# Fitting a nanobody to a VRR-NUC domain

This site on a bacterial VRR-NUC domain-containing protein poses a mixed chemical problem. Acidic side chains lie right beside a hydrophobic patch, where a strand meets a helix. A binder must cover the greasy surface while leaving the charges with partners or with water.

Target sequence: MSLEKALEKRLTNEVKKMKGLALKFWCVSFTGFPDRVVLIPLGKIFFIEFKDTGKKLSKRQELVHKLLIKLGFQVWVIDTQELLTGFLNAAKG

Starting nanobody (VHH): DVQLQASGGGSVQAGGSLRLSCVASQNLDSFIYLGWYRQVPGSQRERVALIFEGKPKIAGSVEGRFTISRDNAKNSIYLQMNNLKPEDSAVYYCRASNPLIYWGQGTQVTVSS

In silico complex, binder last:
């Protein structure tokens, strides 16, 4: 199982324990969007991009991530189990 | 806007030591993950050492030879590399995350037998 697949499985399971949804996301009209959306009770929304260790975002992905942050959303790029733990801790708070 | 500047690489004989430095453009406490990776041509970057939640972890392949540390006053992360071996030759990259991922430009380490 690839690192990305392992991270995705853990994300889905842990978010479900928080009564949330971790959804694979594909935007028809807008390329470079993060590939996961996490929805947590009380209206919390997080965008997640999984990467294999050392893999870089494309230029388009970088621009989209900056736009989402400018709009006030959190975007997490996760390529390690430690960063996923960091995200899960932030989502609980 | 986060910038990381790596330095301290160079050529050294096997058994020697080097200390790598990485200066961040902002306070290190703003990051939840600090680390050092290395890459040889044709391979993926591999993790060498990290600090997560204040605790260092060292890769098994370099355990006992490499140490990671930080100096918050200088916004700097260090990798002390002792008893270097030819297989440690690589470009070394520092990294920080908050929750985005930022990489330094890399510094070459070459260990001659």
């Amino acid at each position: 199982m690839s690192l990305e697949k392992a991270l995705e499985k853990r994300l889905t399971n842990e978010v479900k324990k928080m009564k949330g949804l971790a959804l694979k996301f594909w935007c028809v009209s807008f390329t470079g969007f993060p590939d996961r959306v996490v929805l947590i009770p009380l209206g919390k929304i997080f965008f997640i991009e999984f990467k294999d260790t050392g893999k870089k975002l494309s230029k388009r992905q970088e621009l989209v991530h900056k736009l989402l942050i400018k709009l006030g959303f959190q975007v997490w790029v996760i390529d390690t189990q430690e960063l996923l733990t960091g995200f899960l801790n932030a989502a609980k708070g | 806007d986060v910038q990381l500047q790596a330095s301290g690489g160079g050529s050294v004989q096997a058994g020697g030591s080097l200390r790598l430095s990485c200066v961040a453009s902002q306070n290190l406490d703003s990051f939840i993950y600090l680390g050092w990776y290395r890459q040889v041509p044709g391979s993926q970057r591999e993790r060498v050492a990290l600090i997560f939640e204040g605790k260092p972890k060292i890769a098994g392949s370099v355990e006992g030879r490499f140490t990671i540390s930080r100096d918050n006053a200088k916004n700097s992360i260090y990798l002390q590399m002792n008893n270097l071996k030819p297989e440690d030759s690589a470009v070394y990259y520092c990294r920080a995350s908050n929750p985005l991922i930022y990489w330094g430009q890399g510094t070459q380490v070459t260990v001659s037998s």

Residues are numbered sequentially along each chain, without an antibody numbering scheme. Every structure and change in binding here is a computational prediction, unconfirmed by measurement.

In the starting model, the binder's R47 and K57 form salt bridges with target E82, and its R95 pairs with target D79. Binder residues I32, Y33, S97, P99 and I101 cover the patch formed by target W76, V77 and L83. Each round mutates the working design, meaning the best one so far.

## Round 1: F52W

Problem: The binder's F52, in CDR2, rests against target helix residues E82 and T85. Which better describes the F52W variant in prediction: a stronger binder than the working design, or a weaker one?

Solution: A stronger binder, as predicted, so F52W is carried forward. W52 touches target E82 and G86. Binder L50 now meets E82 too, while binder E53 loses its hydrogen bond to target N89. The broader ring may cover the helix better.

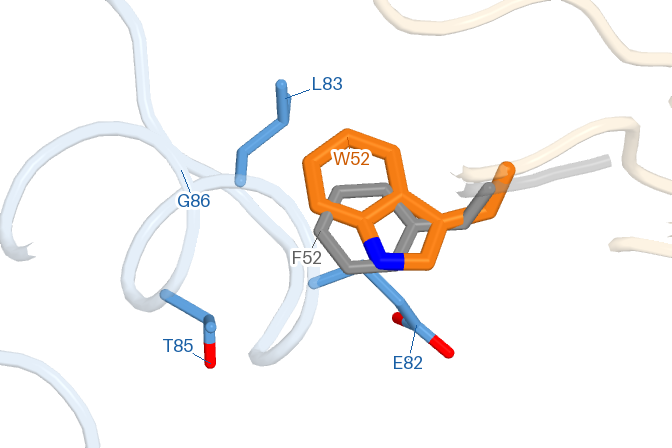
F52W beside target E82, L83, T85 and G86, with the old side chain gray, the new one orange and target residues blue. Each close-up shows one of several predicted models, with close polar atoms joined by dashes; the description keeps to bonds found in a majority of the models.

## Round 2: Y33Q, W52R, R95K

Problem: Binder Y33 (CDR1) touches target T80, E82 and L83, W52 touches E82 and G86, and R95 (CDR3) pairs with D79. Following Y33Q, W52R and R95K, how does predicted binding compare with the working design's?

Solution: It is far worse, and the mutations are dropped. The model cannot place the binder reliably. Losing aromatic surface may matter, but the three changes cannot be separated here.

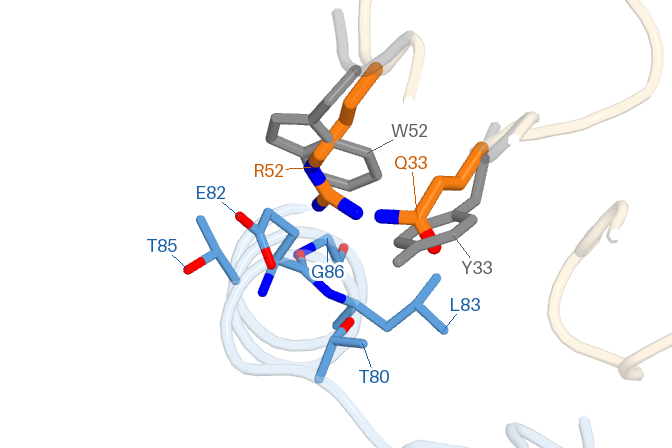
W52R and Y33Q, overlaid on the earlier pose, near target T80, E82, L83, T85 and G86.

## Round 3: Y33P, S97K

Problem: Binder Y33 spans target T80, E82 and L83, and S97 in CDR3 also meets L83. Is the Y33P/S97K variant predicted to be a stronger or weaker binder than the working design?

Solution: Much weaker in prediction, with no dependable pose, so it is discarded. Proline may distort CDR1, and lysine may be too long and charged to sit against L83.

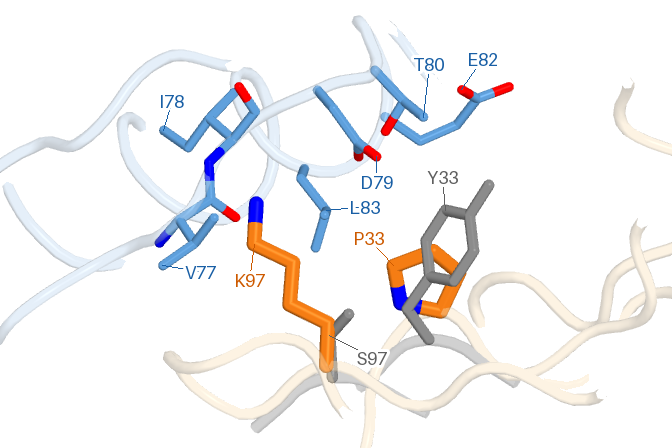
Y33P and S97K, overlaid on the earlier pose, near target V77, D79, T80, E82 and L83.

## Round 4: I32Y, K57Q, S97G

Problem: Binder I32 (CDR1) lies against target W76 and L83, K57 (CDR2) pairs with E82, and S97 touches L83. What are I32Y, K57Q and S97G expected to do to binding?

Solution: They are expected to impair it severely and are not kept. No clear binding mode emerges. Glutamine cannot form a salt bridge, tyrosine may crowd the patch, and glycine offers no side chain; any of these could contribute.

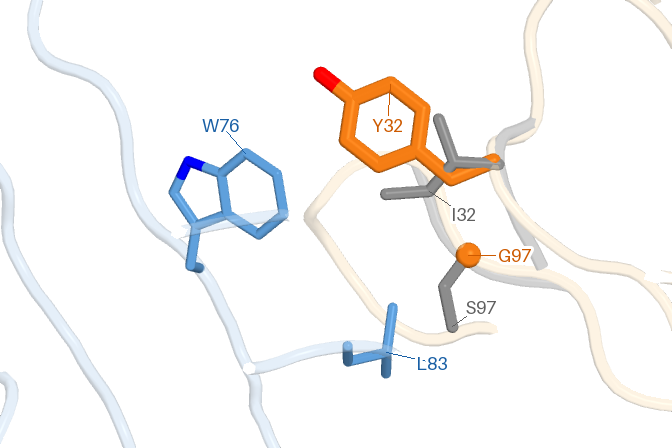
I32Y and S97G, overlaid on the earlier pose, near target W76 and L83.

## Round 5: L50N

Problem: Binder L50, in CDR2, lies against target E82. Which better describes the modelled L50N variant: a stronger binder than the working design, or a weaker one?

Solution: A far weaker one in the model, so leucine stays. The pose becomes uncertain. Although glutamate is charged, its stem is hydrocarbon, and leucine probably shelters it better than a polar amide can.

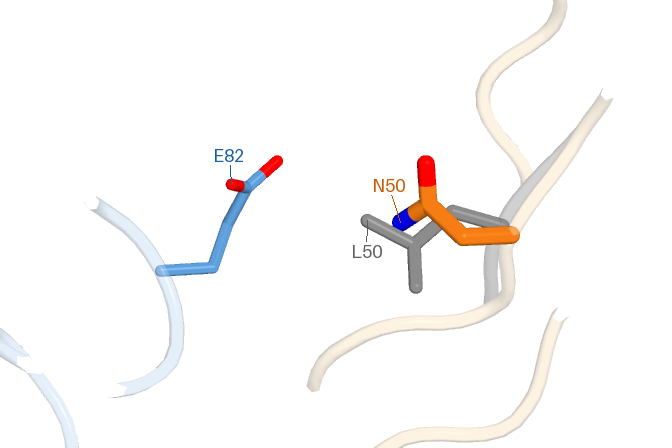
L50N beside target E82.

## Round 6: Y33R, R95L

Problem: Binder Y33 contacts target T80, E82 and L83, while R95 pairs with D79. Following Y33R and R95L, how does computed binding compare with the working design's?

Solution: It is far worse, and both are rejected. No trustworthy complex forms in the model. An arginine at 33 apparently cannot make up for the lost ring and the lost partner of D79.

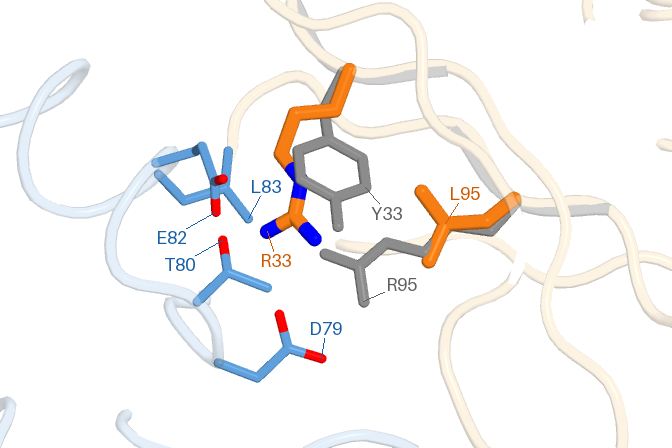
Y33R and R95L, overlaid on the earlier pose, near target D79, T80, E82 and L83.

## Round 7: Y33S, R95F

Problem: Binder Y33 reaches target T80, E82 and L83, and R95 balances the charge of D79. Is the Y33S/R95F variant expected to bind more strongly or more weakly than the working design?

Solution: Far more weakly, by prediction, so it is set aside. Its placement is unresolved. Phenylalanine would leave D79 unpaired, a plausible cost, though Y33S may share the blame.

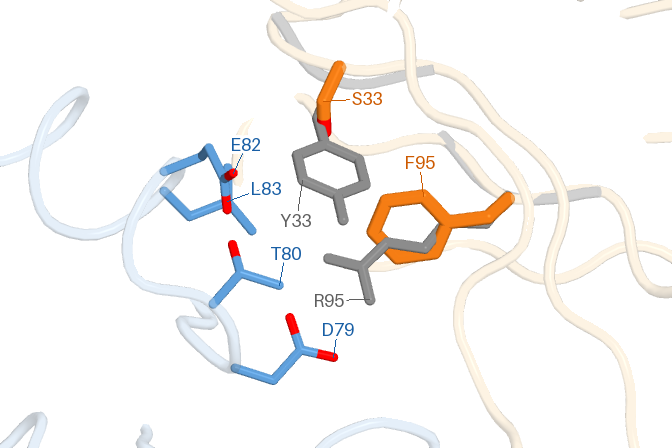
Y33S and R95F, overlaid on the earlier pose, near target D79, T80, E82 and L83.

## Round 8: S97A

Problem: Binder S97 sits against target L83, and alanine removes only its hydroxyl. What is S97A predicted to do to binding?

Solution: It sharply impairs predicted binding, so serine stays. The model loses a reliable pose. The contacts do not explain this, since alanine should suit a leucine neighbor. Perhaps the hydroxyl supports CDR3 in this particular sequence.

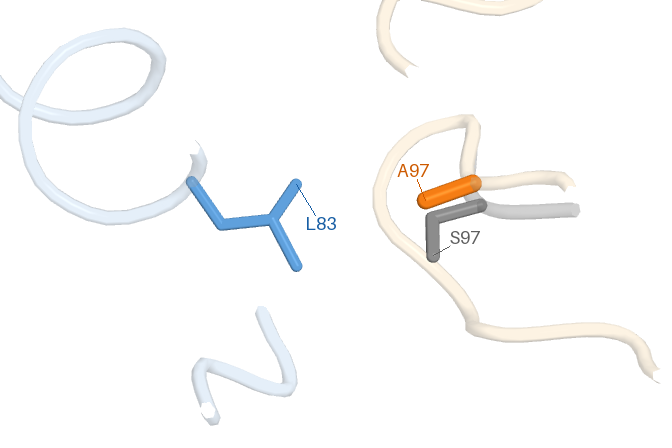
S97A beside target L83.

## Round 9: I32V, I101V

Problem: Binder I32 touches target W76 and L83, and I101 in CDR3 touches V77. Which better describes the I32V/I101V variant in prediction: a stronger binder than the working design, or a weaker one?

Solution: A much weaker one, as predicted, and both isoleucines remain. The variant has no settled position. Each valine is a carbon smaller, so either or both may leave gaps over the hydrophobic patch.

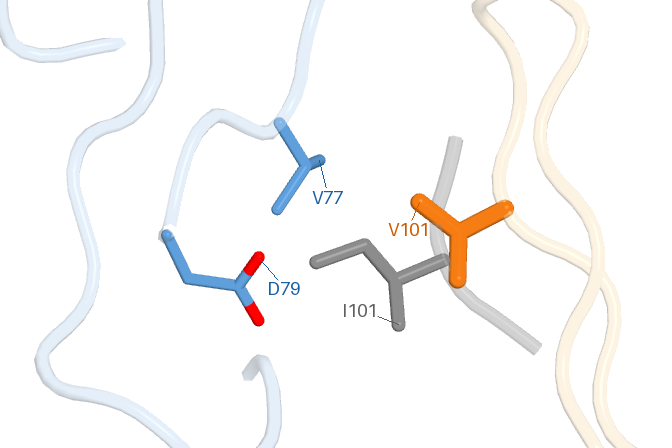
I101V near target V77 and D79.

## Round 10: S97G

Problem: Binder S97 contacts target L83, and glycine removes its side chain altogether. Following S97G, how does predicted binding compare with the working design's?

Solution: It is far worse, with no credible pose, and the mutation is dropped. Glycine may uncover L83 or loosen CDR3. This change alone could account for round 4.

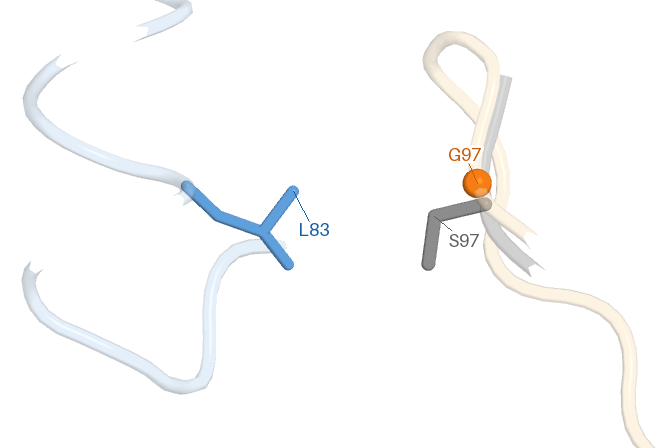
S97G beside target L83.

## Round 11: E53M, I101D

Problem: Binder E53 (CDR2) only grazes target N89, while I101 rests on V77. Is the E53M/I101D variant predicted to be a stronger or weaker binder than the working design?

Solution: Far weaker in prediction, so it goes no further. The complex is poorly defined. Aspartate would put a negative charge against V77 and near target D79, making it the likelier culprit, though E53M is not tested separately.

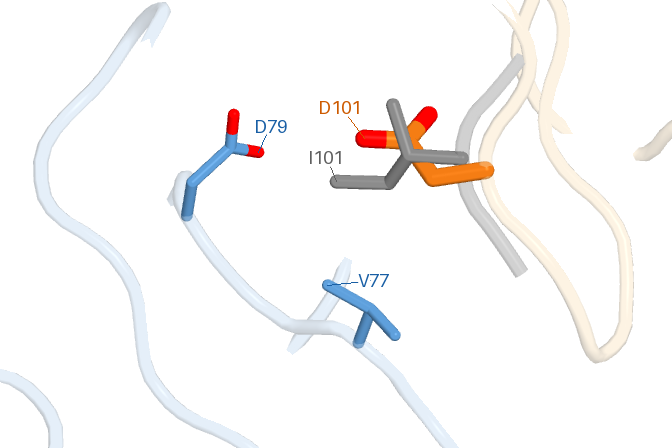
I101D, overlaid on the earlier pose, near target V77 and D79.

## Round 12: W52R

Problem: Binder W52 covers target E82 and G86. What is W52R, on its own, expected to do to binding?

Solution: It greatly impairs predicted binding, so tryptophan stays. No convincing pose results. Arginine could in principle pair with E82, but binder R47 and K57 already do so. This position probably needs a broad nonpolar face more than another charge.

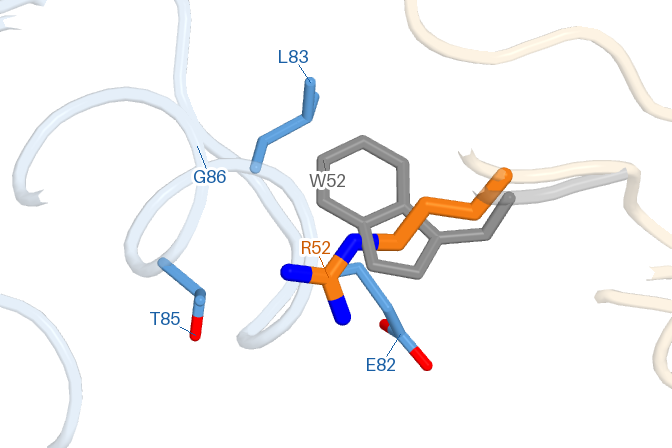
W52R, overlaid on the earlier pose, near target E82, L83, T85 and G86.

## Round 13: L100K

Problem: Binder L100, in CDR3, meets target helix residue I69. Which better describes the modelled L100K variant: a stronger binder than the working design, or a weaker one?

Solution: A far weaker one in the model, and leucine is retained. The binder cannot be positioned with confidence. Lysine likely pays to shed water against this hydrophobic surface and gets little in return.

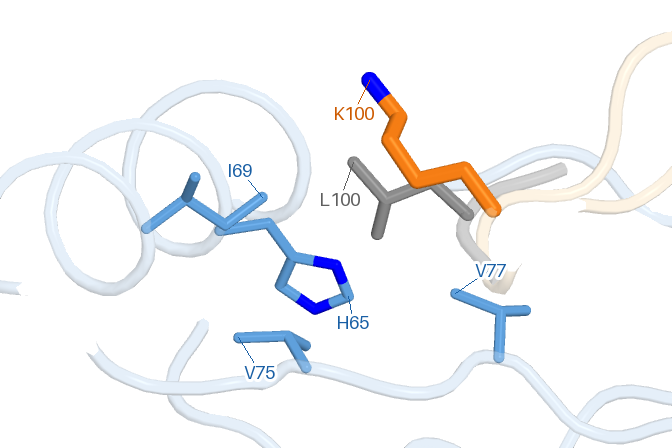
L100K near target H65, I69, V75 and V77.

## Round 14: I32M, Y33I

Problem: Binder I32 touches target W76 and L83, and its neighbor Y33 touches T80, E82 and L83. Following I32M and Y33I, how does computed binding compare with the working design's?

Solution: It is far worse, and neither is kept. The pose is again uncertain. Both new residues are hydrophobic, which suggests that greasiness alone is not enough in CDR1.

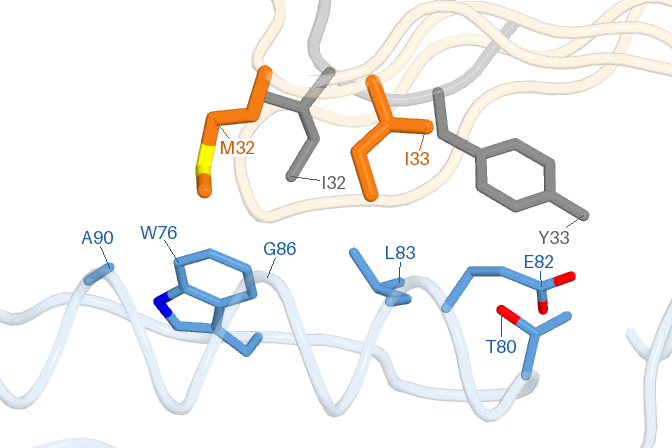
Y33I and I32M near target W76, T80, E82, L83, G86 and A90.

## Round 15: Y33D, S97A, N98G

Problem: Binder Y33 touches target T80, E82 and L83, S97 touches L83, and N98 in CDR3 has no steady target contact. Is the Y33D/S97A/N98G variant predicted to be a stronger or weaker binder than the working design?

Solution: Much stronger in prediction, and all three are carried forward. D33 only brushes target T80, A97 lies against L83, and G98 lightly meets W76 and L83. Binder W52 gives up G86 but gains a hydrogen bond to the backbone of E82, and binder W103 gains contact with target T53.

Smaller side chains and a flexible glycine may let the loops settle differently. No single mutation can take the credit, and S97A alone is strongly unfavorable in round 8, so its effect seems to depend on its neighbors.

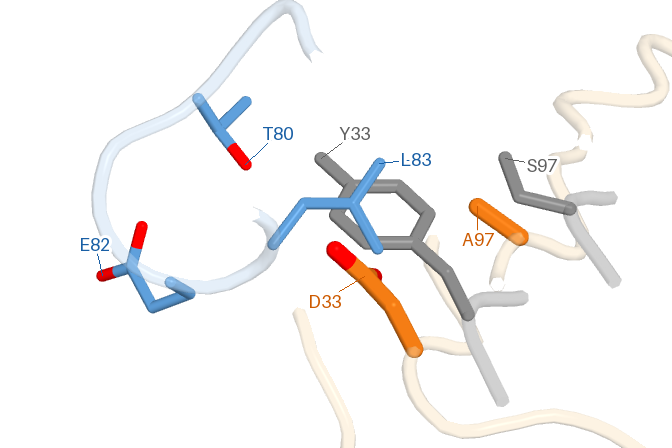
Y33D and S97A near target T80, E82 and L83.

## Round 16: W52F, I58Y

Problem: Binder W52 now touches target E82 and T85 and hydrogen bonds to the E82 backbone, while I58 in CDR2 makes no steady contact. What are W52F and I58Y expected to do to binding?

Solution: They enhance predicted binding, and both are kept. F52 rests on E82 and T85, and Y58 has no steady contact either. Binder E53 regains its hydrogen bond to target N89, while W103 loses T53. The preferred ring may have changed with the surrounding loops since round 1, or Y58 may help indirectly.

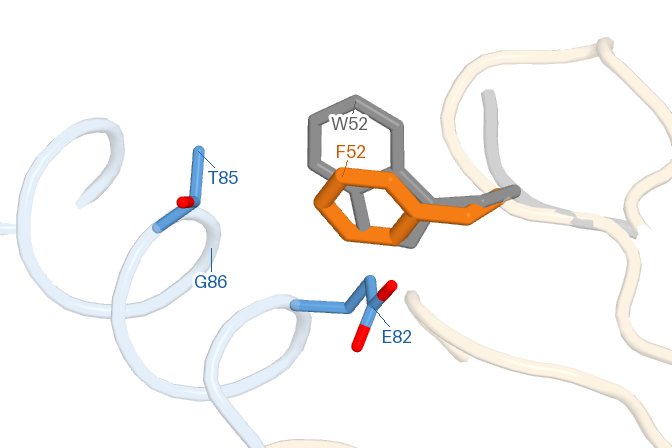
W52F near target E82, T85 and G86.

## Round 17: I32L, A97D

Problem: Binder I32 now contacts target W76 and G86, and A97 contacts L83. Which better describes the I32L/A97D variant in prediction: a stronger binder than the working design, or a weaker one?

Solution: A far weaker one, as predicted, so it is discarded. No reliable pose remains. Burying aspartate against L83 is probably costly, and leucine's different branching may add to the trouble.

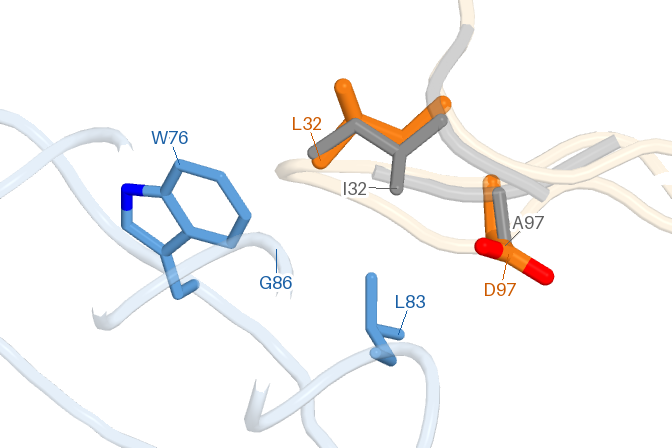
I32L and A97D near target W76, L83 and G86.

## Round 18: F52H

Problem: Binder F52 lies against target E82 and T85. Following F52H, how does predicted binding compare with the working design's?

Solution: It is far worse, so phenylalanine stays. H52 still touches E82 but loses T85, and binder E53 loses its hydrogen bond to target N89. The smaller, more polar ring probably covers the helix less well.

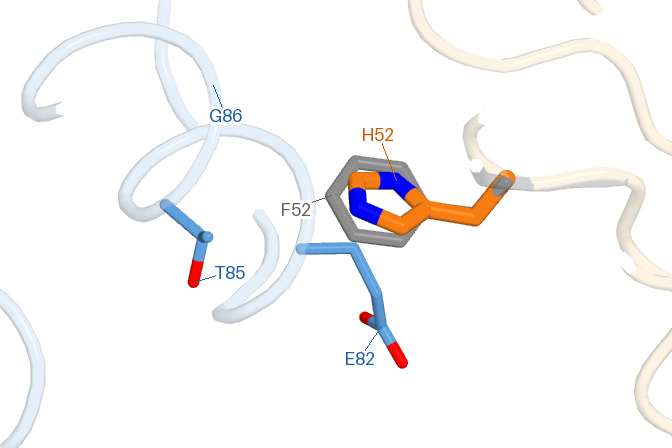
F52H near target E82, T85 and G86.

## The resulting design

The best design overall comes from round 16 and differs from the start by Y33D, I58Y, S97A and N98G. It is predicted to bind far better than the starting nanobody, and its interface is modelled with confidence.

Final sequence: DVQLQASGGGSVQAGGSLRLSCVASQNLDSFIDLGWYRQVPGSQRERVALIFEGKPKYAGSVEGRFTISRDNAKNSIYLQMNNLKPEDSAVYYCRAAGPLIYWGQGTQVTVSS

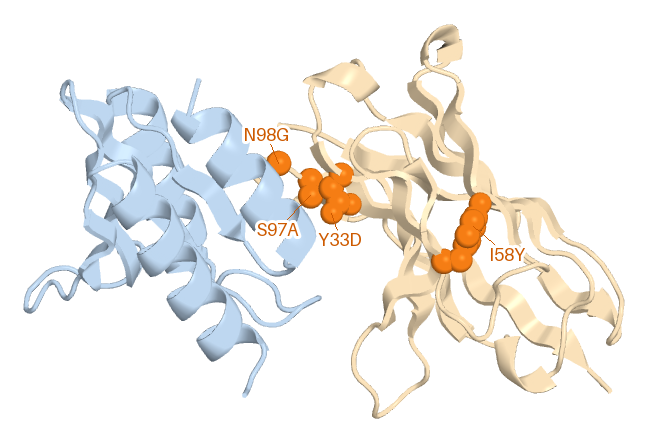
The whole final complex, with the target pale blue, the binder pale orange and side chains that differ from the start as orange spheres.

## What this target wants from a binder

The predictions favor nonpolar cover for the hydrophobic patch. Binder I32 meets target W76, L100 meets V75, and I101 meets V77 and L83. P99 lies against W76 and makes a backbone hydrogen bond with V77. Position 97 suits a small, uncharged side chain against L83, with alanine favored only in the company of D33 and G98.

The favored designs also pair the acids, with binder R95 at target D79 and binder R47 and K57 at target E82. Along the helix, they keep leucine at 50 and a large nonpolar ring, phenylalanine or tryptophan, at 52, with E53 reaching target N89 in the best design. Framework Y37 and W103 cover the target loop at T53 and G54.

The predictions argue against charges facing the hydrophobic patch, arginine or histidine at 52, asparagine at 50 and glycine at 97. Every variant that replaces I32, R95 or I101 also fares badly, though always alongside other changes. Neighboring mutations are best judged together, since one that is unfavorable alone can belong to a much better combination.